User: Here are an acetyltransferase from Alphaproteobacteria and a 76-residue minibinder designed against it.

Target: MLRITEPTTPDQVEAVRRLCWDYRDFLLTLDAHSQKIVRTFYPHEKYARMLSSIETEHSPPNGGMRLAVKDDQPVGCGMFHTIAPRVAEIKRVFVADSVRGAGVGFAIMQSLIEQCRERGFDYIRMDTGKPMQTAARLYLSMGFSLRDAYSEIPEIARGHLLFFEMDLRANNSA

Starting design: MIRNEEKREFIRLVLKFLIKKGDYENEELVEKLIEYLILENYEEYKEGESIEEFRKRLGFDGYKEDIREIIKELKK

Predicted complex (target, then binder):
């Protein structure tokens, strides 16, 4: 049975950290360009430091985390934080290879979007790398639209990133 | 170039189908189709090019005018 929950215990938060390491490892299996970006901007020690304080930006009221648990096993995660007034950014959505499929990623994304809507955000933004085509198609199917970059792009990442936005106000019209 | 013309022709074919079904005002569906086509053709995206510039270069921005022309053609 699949459950999407907020990680509230130390063990649950540690599961999120482990999944974020798995996500980094997954990115290192992609094309050479993706690997160069990861090694340049998320070397092991820097990534470990970011993960040690992941709760700082990803807790109520300005952020949140989701942990996907299937048959009592952590199998995926995702999170969001505030990047501007009423604008959230979703980050680090990952599903373990053993359960890779549209159902788990969709459930995590749906929960994050609902949380952003409940918190009163107007927009959700996110980015992903070019090789993440299945994820990009999922985001479009859920109501995200492609847009120009909303942040400064380092030179080595130019042309590699796709940027998305969901207008929560437009999707509430009905 | 030939590939870009084929993509535009595919969009016009979809528009003709929607118009025949009386659903030509379904801009949300057409815009979503265009976004999926952009995604499928991401490798043609030029470095530094905006999404608006990319849509224009592939010929996707003119679909509303295309709708009017198709309606004229179908009325004979």
């Amino acid at each position: 049975m699949l459950r999407i929950t907020e990680p509230t215990t130390p063990d649950q938060v540690e599961a999120v950290r482990r999944l974020c390491w798995d996500y980094r490892d997954f990115l290192l299996t992609l094309d050479a360009h993706s690997q160069k970006i990861v090694r340049t901007f998320y070397p092991h020690e820097k990534y470990a430091r970011m993960l040690s304080s992941i709760e700082t930006e990803h807790s109520p009221p300005n952020g949140g985390m989701r942990l996907a648990v299937k048959d009592d096993q952590p199998v995926g995660c995702g999170m969001f934080h505030t990047i501007a007034p009423r604008v959230a950014e979703i980050k680090r959505v990952f599903v373990a290879d053993s359960v890779r499929g549209a159902g788990v990623g969709f459930a995590i994304m749906q929960s994050l979007i609902e949380q952003c809507r409940e918190r009163g955000f107007d927009y959700i933004r996110m980015d992903t790398g070019k090789p993440m085509q299945t994820a990009a198609r999922l985001y479009l199917s859920m109501g995200f639209s492609l847009r120009d970059a909303y942040s400064e792009i380092p030179e080595i990442a130019r042309g590699h990133l796709l940027f998305f936005e969901m207008d929560l106000r437009a999707n509430n019209s009905a | 170039m030939i590939r870009n013309e084929e993509k535009r022709e595919f969009i016009r074919l979809v528009l003709k189908f929607l118009i025949k079904k009386g659903d030509y005002e379904n801009e949300e569906l057409v815009e979503k189709l265009i976004e999926y086509l952009i995604l499928e053709n991401y490798e043609e995206y030029k470095e530094g090019e905006s999404i608006e510039e990319f849509r224009k270069r592939l010929g996707f921005d003119g679909y509303k005018e295309d709708i009017r022309e198709i309606i004229k053609e179908l009325k004979k």

How does the design sit?

Advisor: The predictions give it no reliable placement on the target. All structures and binding outcomes here come from computation, not measurement. Each mutant is compared with the parent sequence, the best design so far. Residues numbered above 76 belong to the target, and the others we discuss to the binder.

User: What happens with L to V at position 18, E to Q at 35 and Y to F at 36?

Advisor: The mutant ranks better and becomes the parent sequence. It settles onto the target through its second helix: Q35 lies against L140 and S145 and hydrogen-bonds to the L146 backbone, while F36 rests on R137, L140 and S141. V18, in the first helix, makes no lasting contact. A neutral amide and a nonpolar ring plausibly suit this partly hydrophobic surface.

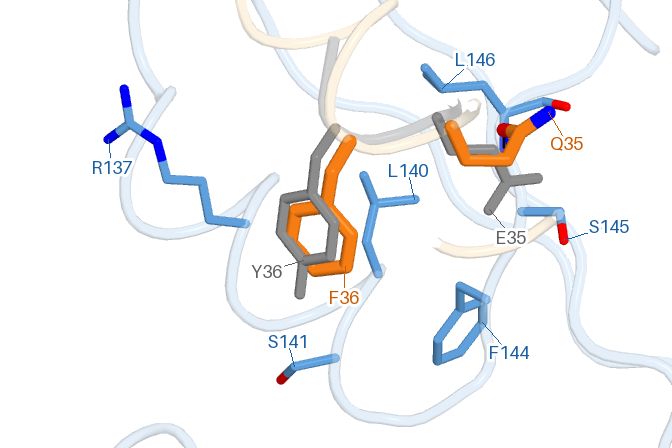
E to Q at 35 and Y to F at 36 near target R137, L140, S141 and L146, with old side chains gray, new ones orange and target residues blue. The close-ups each come from a single predicted structure, whose polar contacts are dashed; the text follows the consensus of the predictions, so the two can differ.

User: And Y to V at position 24, L to Y at 39 and Y to K at 42?

Advisor: Predicted affinity falls sharply, and the binder loses its defined placement. In the parent sequence, loop residue Y24 has no regular contact, but L39 nestles among target Q133, A136, R137 and L140. Y42 touches K130 and L162 and hydrogen-bonds to the L161 backbone. Tyrosine may crowd the leucine's site, and lysine may be repelled by K130.

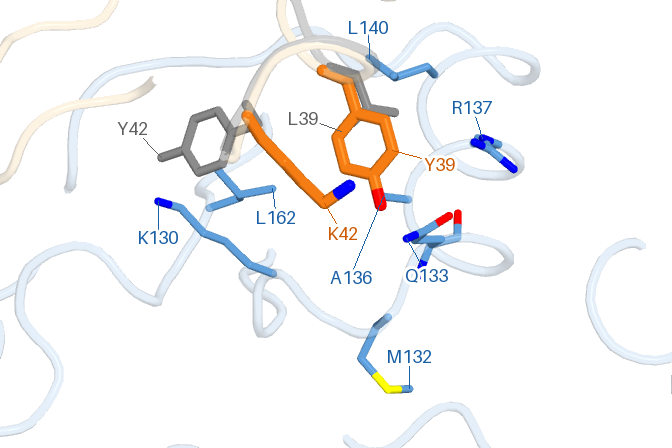
L to Y at 39 and Y to K at 42 near target K130, A136, R137, L140 and L162.

User: What about Y to H at position 24 with L to R at 39?

Advisor: This mutant ranks far worse, again with no dependable pose. Arginine would bring a positive charge into a largely nonpolar site beside target R137. That suggests L39 matters, although both mutants replacing it also alter position 24.

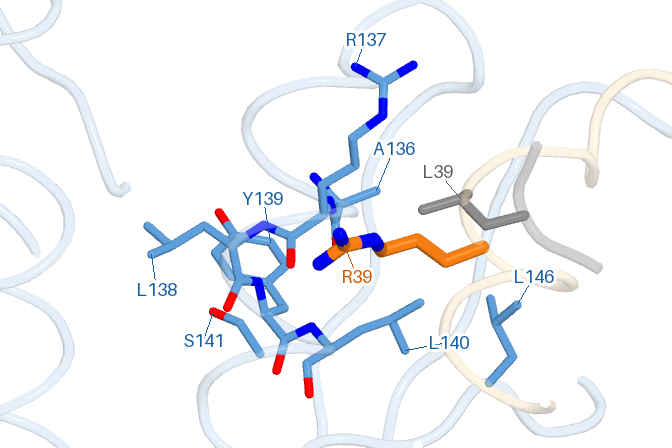
L to R at 39, laid onto the earlier pose, near target A136, R137 and L140.

User: Suppose we take F to L at position 17, K to R at 21, E to Q at 28 and E to K at 52.

Advisor: Computed binding goes down. The first helix gives up the contacts of F17 with target S141 and K21 with F106, and I38 leaves L146. Q28 stays off the interface and K52, in the third helix, only grazes D148. A new hydrogen bond from K32 to the F144 backbone apparently cannot offset the lost packing.

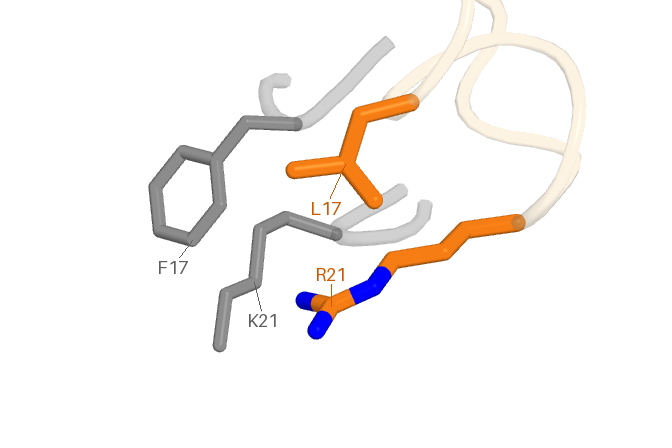
F to L at 17 and K to R at 21, with the old binder laid onto the new pose and no target residue close enough to draw.

User: How about E to D at both positions 43 and 47?

Advisor: That gives a better predicted binder, and both changes are kept. D43, in the second helix, preserves the salt bridge to target K130. In the following loop, E47 merely leaned on R158, whereas D47 adds a salt bridge to it and a hydrogen bond to the G159 backbone. The shorter side chain seems to position the charge better.

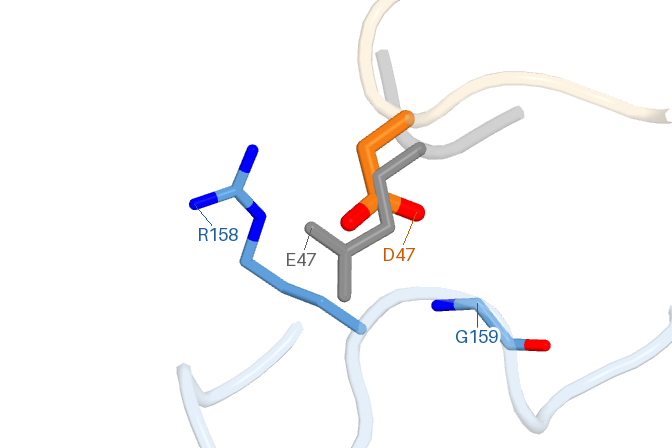
E to D at 47 beside target R158 and G159.

User: What do F to L at position 17, K to A at 21 and S to R at 50 do?

Advisor: The mutant is a much poorer predicted binder and has no settled pose. The old contacts hardly explain it: F17 only brushes target S141, loop residue S50 brushes D148, and K21 holds no stable contact in this parent sequence.

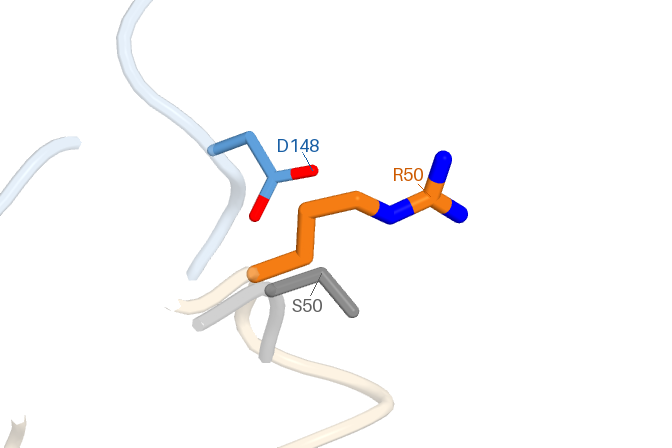
S to R at 50 beside target D148.

User: And F to Y at position 36 with D to E at 47?

Advisor: It ranks about the same, so the parent sequence stays. Y36 still packs against target R137 and L140 and adds hydrogen bonds to the backbones of R137 and S141. E47 keeps a salt bridge with R158 but drops the bond to G159. The effects may cancel, or both may be small. Evidently either ring can serve at 36.

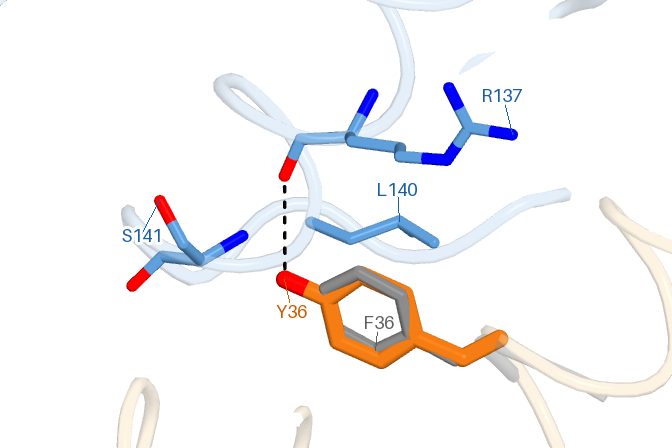
F to Y at 36 beside target R137, L140 and S141.

User: What of K to T at position 32, Q to V at 35 and F to I at 36?

Advisor: Computed binding goes down steeply, and the placement becomes uncertain. K32 only skimmed target L140, S141 and G143. However, valine cannot reproduce the Q35 hydrogen bond to L146, and isoleucine lacks the broad face of F36. All three new side chains also branch close to the backbone, which may destabilize the second helix.

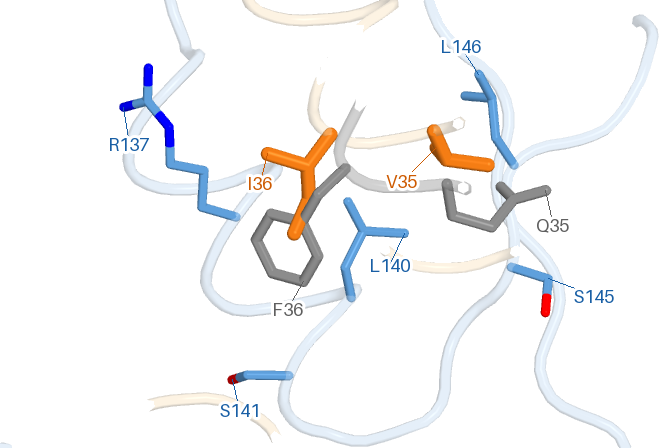
Q to V at 35 and F to I at 36 near target R137, L140, S141, S145 and L146.

User: How does F to A at position 17 fare with F to L at 36 and D to E at 43?

Advisor: It ranks far worse, without a trustworthy pose. Glutamate at 43 bridged to target K130 earlier, so the missing rings are likelier causes. F17 made only light contact with S141, while F36 covered R137, L140 and S141, perhaps more surface than leucine can span.

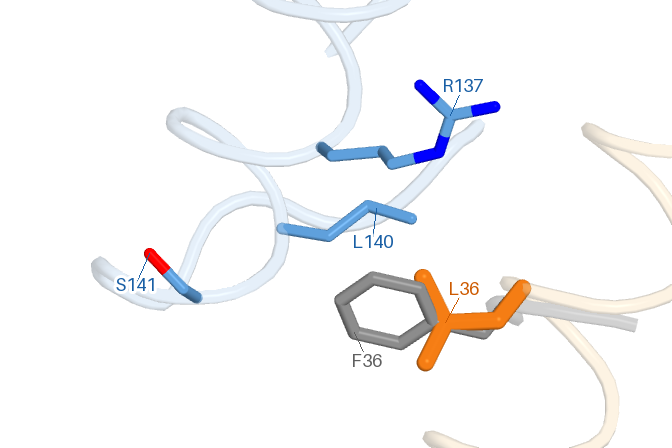
F to L at 36 beside target R137, L140 and S141.

User: What follows from K to N at position 21, D to N at 23 and L to Q at 58?

Advisor: Predicted affinity rises, and this becomes the parent sequence. Where K21 had no firm contact, N21 packs against target F106 and S141 and hydrogen-bonds to S141. F17 gains R137 and L138 and V18 reaches S141, though L39 loses L162. Loop residue N23 and third-helix Q58 stay clear of the target. The short amide may let the first helix sit closer.

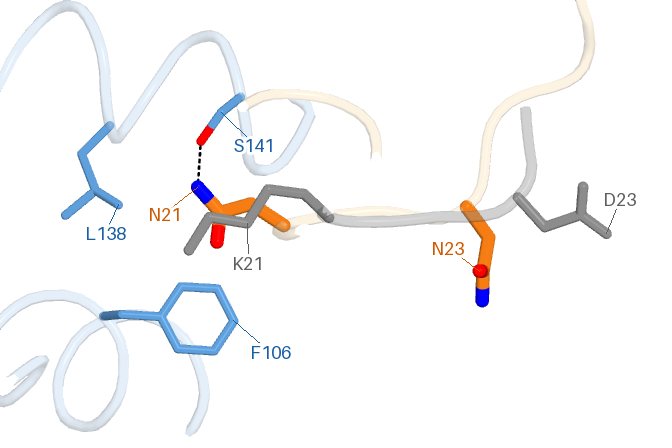
K to N at 21 and D to N at 23 near target F106, L138 and S141.

User: And L to R at position 13 with K to Q at 32?

Advisor: The mutant is a better predicted binder, so both carry forward. Position 13, in the first helix, has no persistent target contact either way. Q32 retains the hydrogen bonds that K32 makes by now to the L140 and F144 backbones, and packs on G143 instead of L140. L39 also gains L146. Glutamine may help by making those bonds without confining a charge.

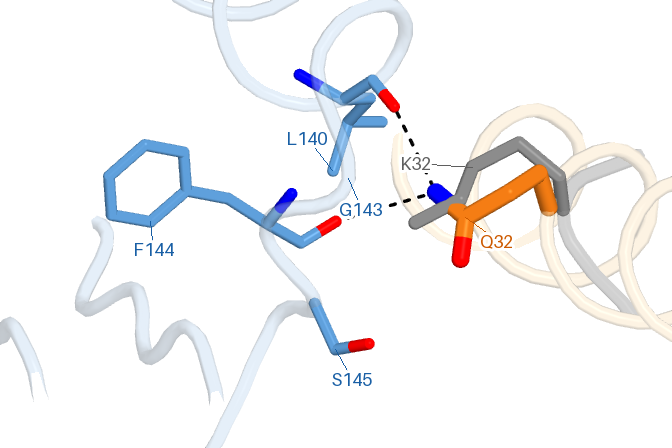
K to Q at 32 beside target L140, G143, F144 and S145.

User: What about K to S at position 20, Y to F at 24, E to Q at 28 and Y to I at 42?

Advisor: Computed binding goes up, making this the parent sequence. Y24 had come to hydrogen-bond with the target backbone at S141 and G143; F24 instead lies against M142 and G143. I42 keeps L162 but releases K130, and F17 loses L138. S20 and Q28 make no sustained contact. Nonpolar packing may suit 24 and 42, but no change is isolated.

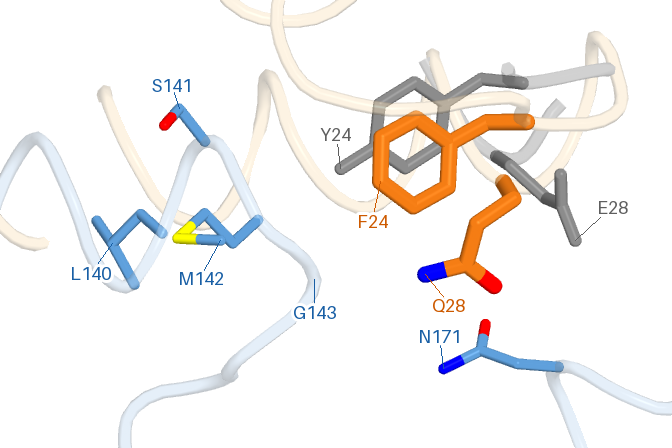
Y to F at 24 and E to Q at 28 near target S141, M142 and G143.

User: Then Q to D at position 32 and S to P at 50?

Advisor: Predicted affinity falls a long way, and the binder shifts. D32 loses the contacts with target L140, G143 and F144, probably because aspartate is short and cannot donate hydrogen bonds to backbone carbonyls. F17 and V18 leave S141 and N21 leaves F106, while I42 and the Y45 backbone pick up K130. P50, like serine, just grazes D148, though it could distort its loop.

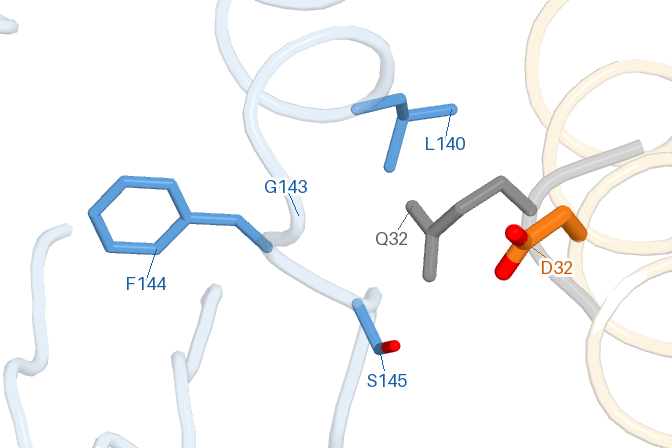
Q to D at 32 beside target L140, G143, F144 and S145.

User: How do F to H at position 17, Q to A at 35 and I to F at 51 turn out?

Advisor: This is a far poorer predicted binder. H17 loses target R137 and scarcely reaches S141. A35 keeps only L140, without the bond to L146. F51, in the third helix, still packs against L146 and R147, but its backbone no longer bonds to D148. Q32 also loses G143 and F144, while L39 gains Q133. Weakening several anchors together is the likely cause.

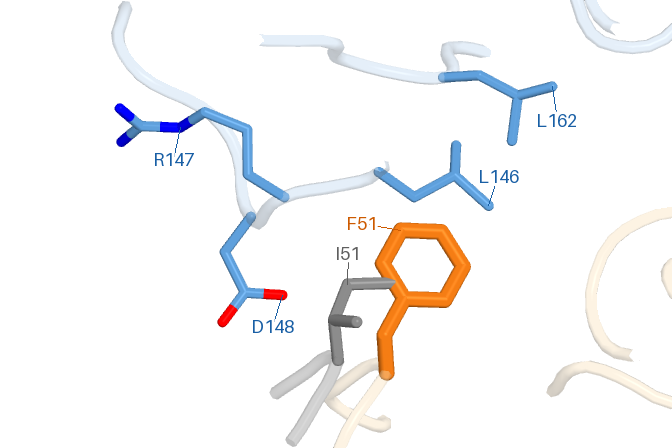
I to F at 51 near target L146, R147, D148 and L162.

User: And M to G at position 1 with E to K at 44?

Advisor: Computed binding is essentially unchanged, and the parent sequence stays. Neither the chain's first residue nor position 44, in the second helix, engages the target before or after.

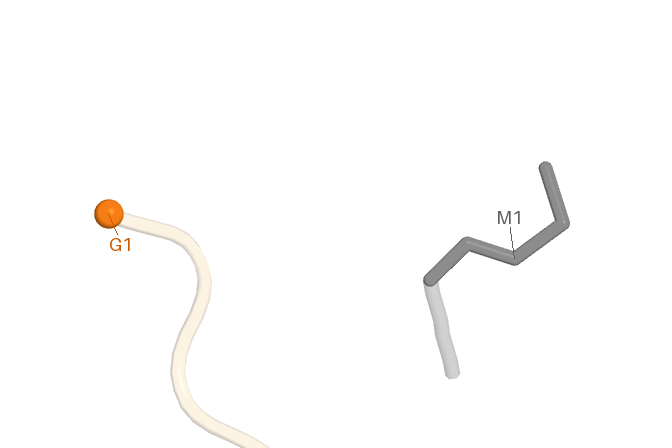
M to G at 1, with the old binder laid onto the new pose and no target residue close enough to draw.

User: Which design is best overall?

Advisor: The mutant that introduced S20, F24, Q28 and I42. It ranks far better than the start, and its interface is predicted with confidence.

Final design: MIRNEEKREFIRRVLKFVISNGNFENEQLVEQLIQFLILENIDEYKDGESIEEFRKRQGFDGYKEDIREIIKELKK

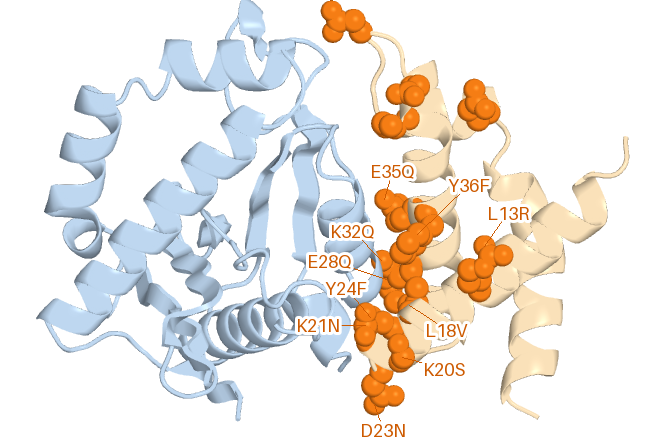
The whole final complex, with the target pale blue, the binder pale orange and side chains differing from the start as orange spheres.

User: What does this target want from a binder?

Advisor: The predictions favor a helix laid across target A136 to L146, with leucine at 39, an aromatic ring at 36, and glutamines at 32 and 35 bonding to the target backbone. On one side, they favor F17, V18 and N21 around S141, with F24 against M142. On the other, I38 and I51 cover L146, I42 meets L162, and the backbone at 51 bonds to D148. Acidic residues at 43 and 47 suit nearby K130 and R158, though their salt bridges do not persist in the final model.

They disfavor mutants that replace F17, remove the ring at 36 or the amide at 35, put tyrosine or arginine at 39, or put aspartate or threonine at 32. Because changes always come in groups, these individual preferences remain inferences.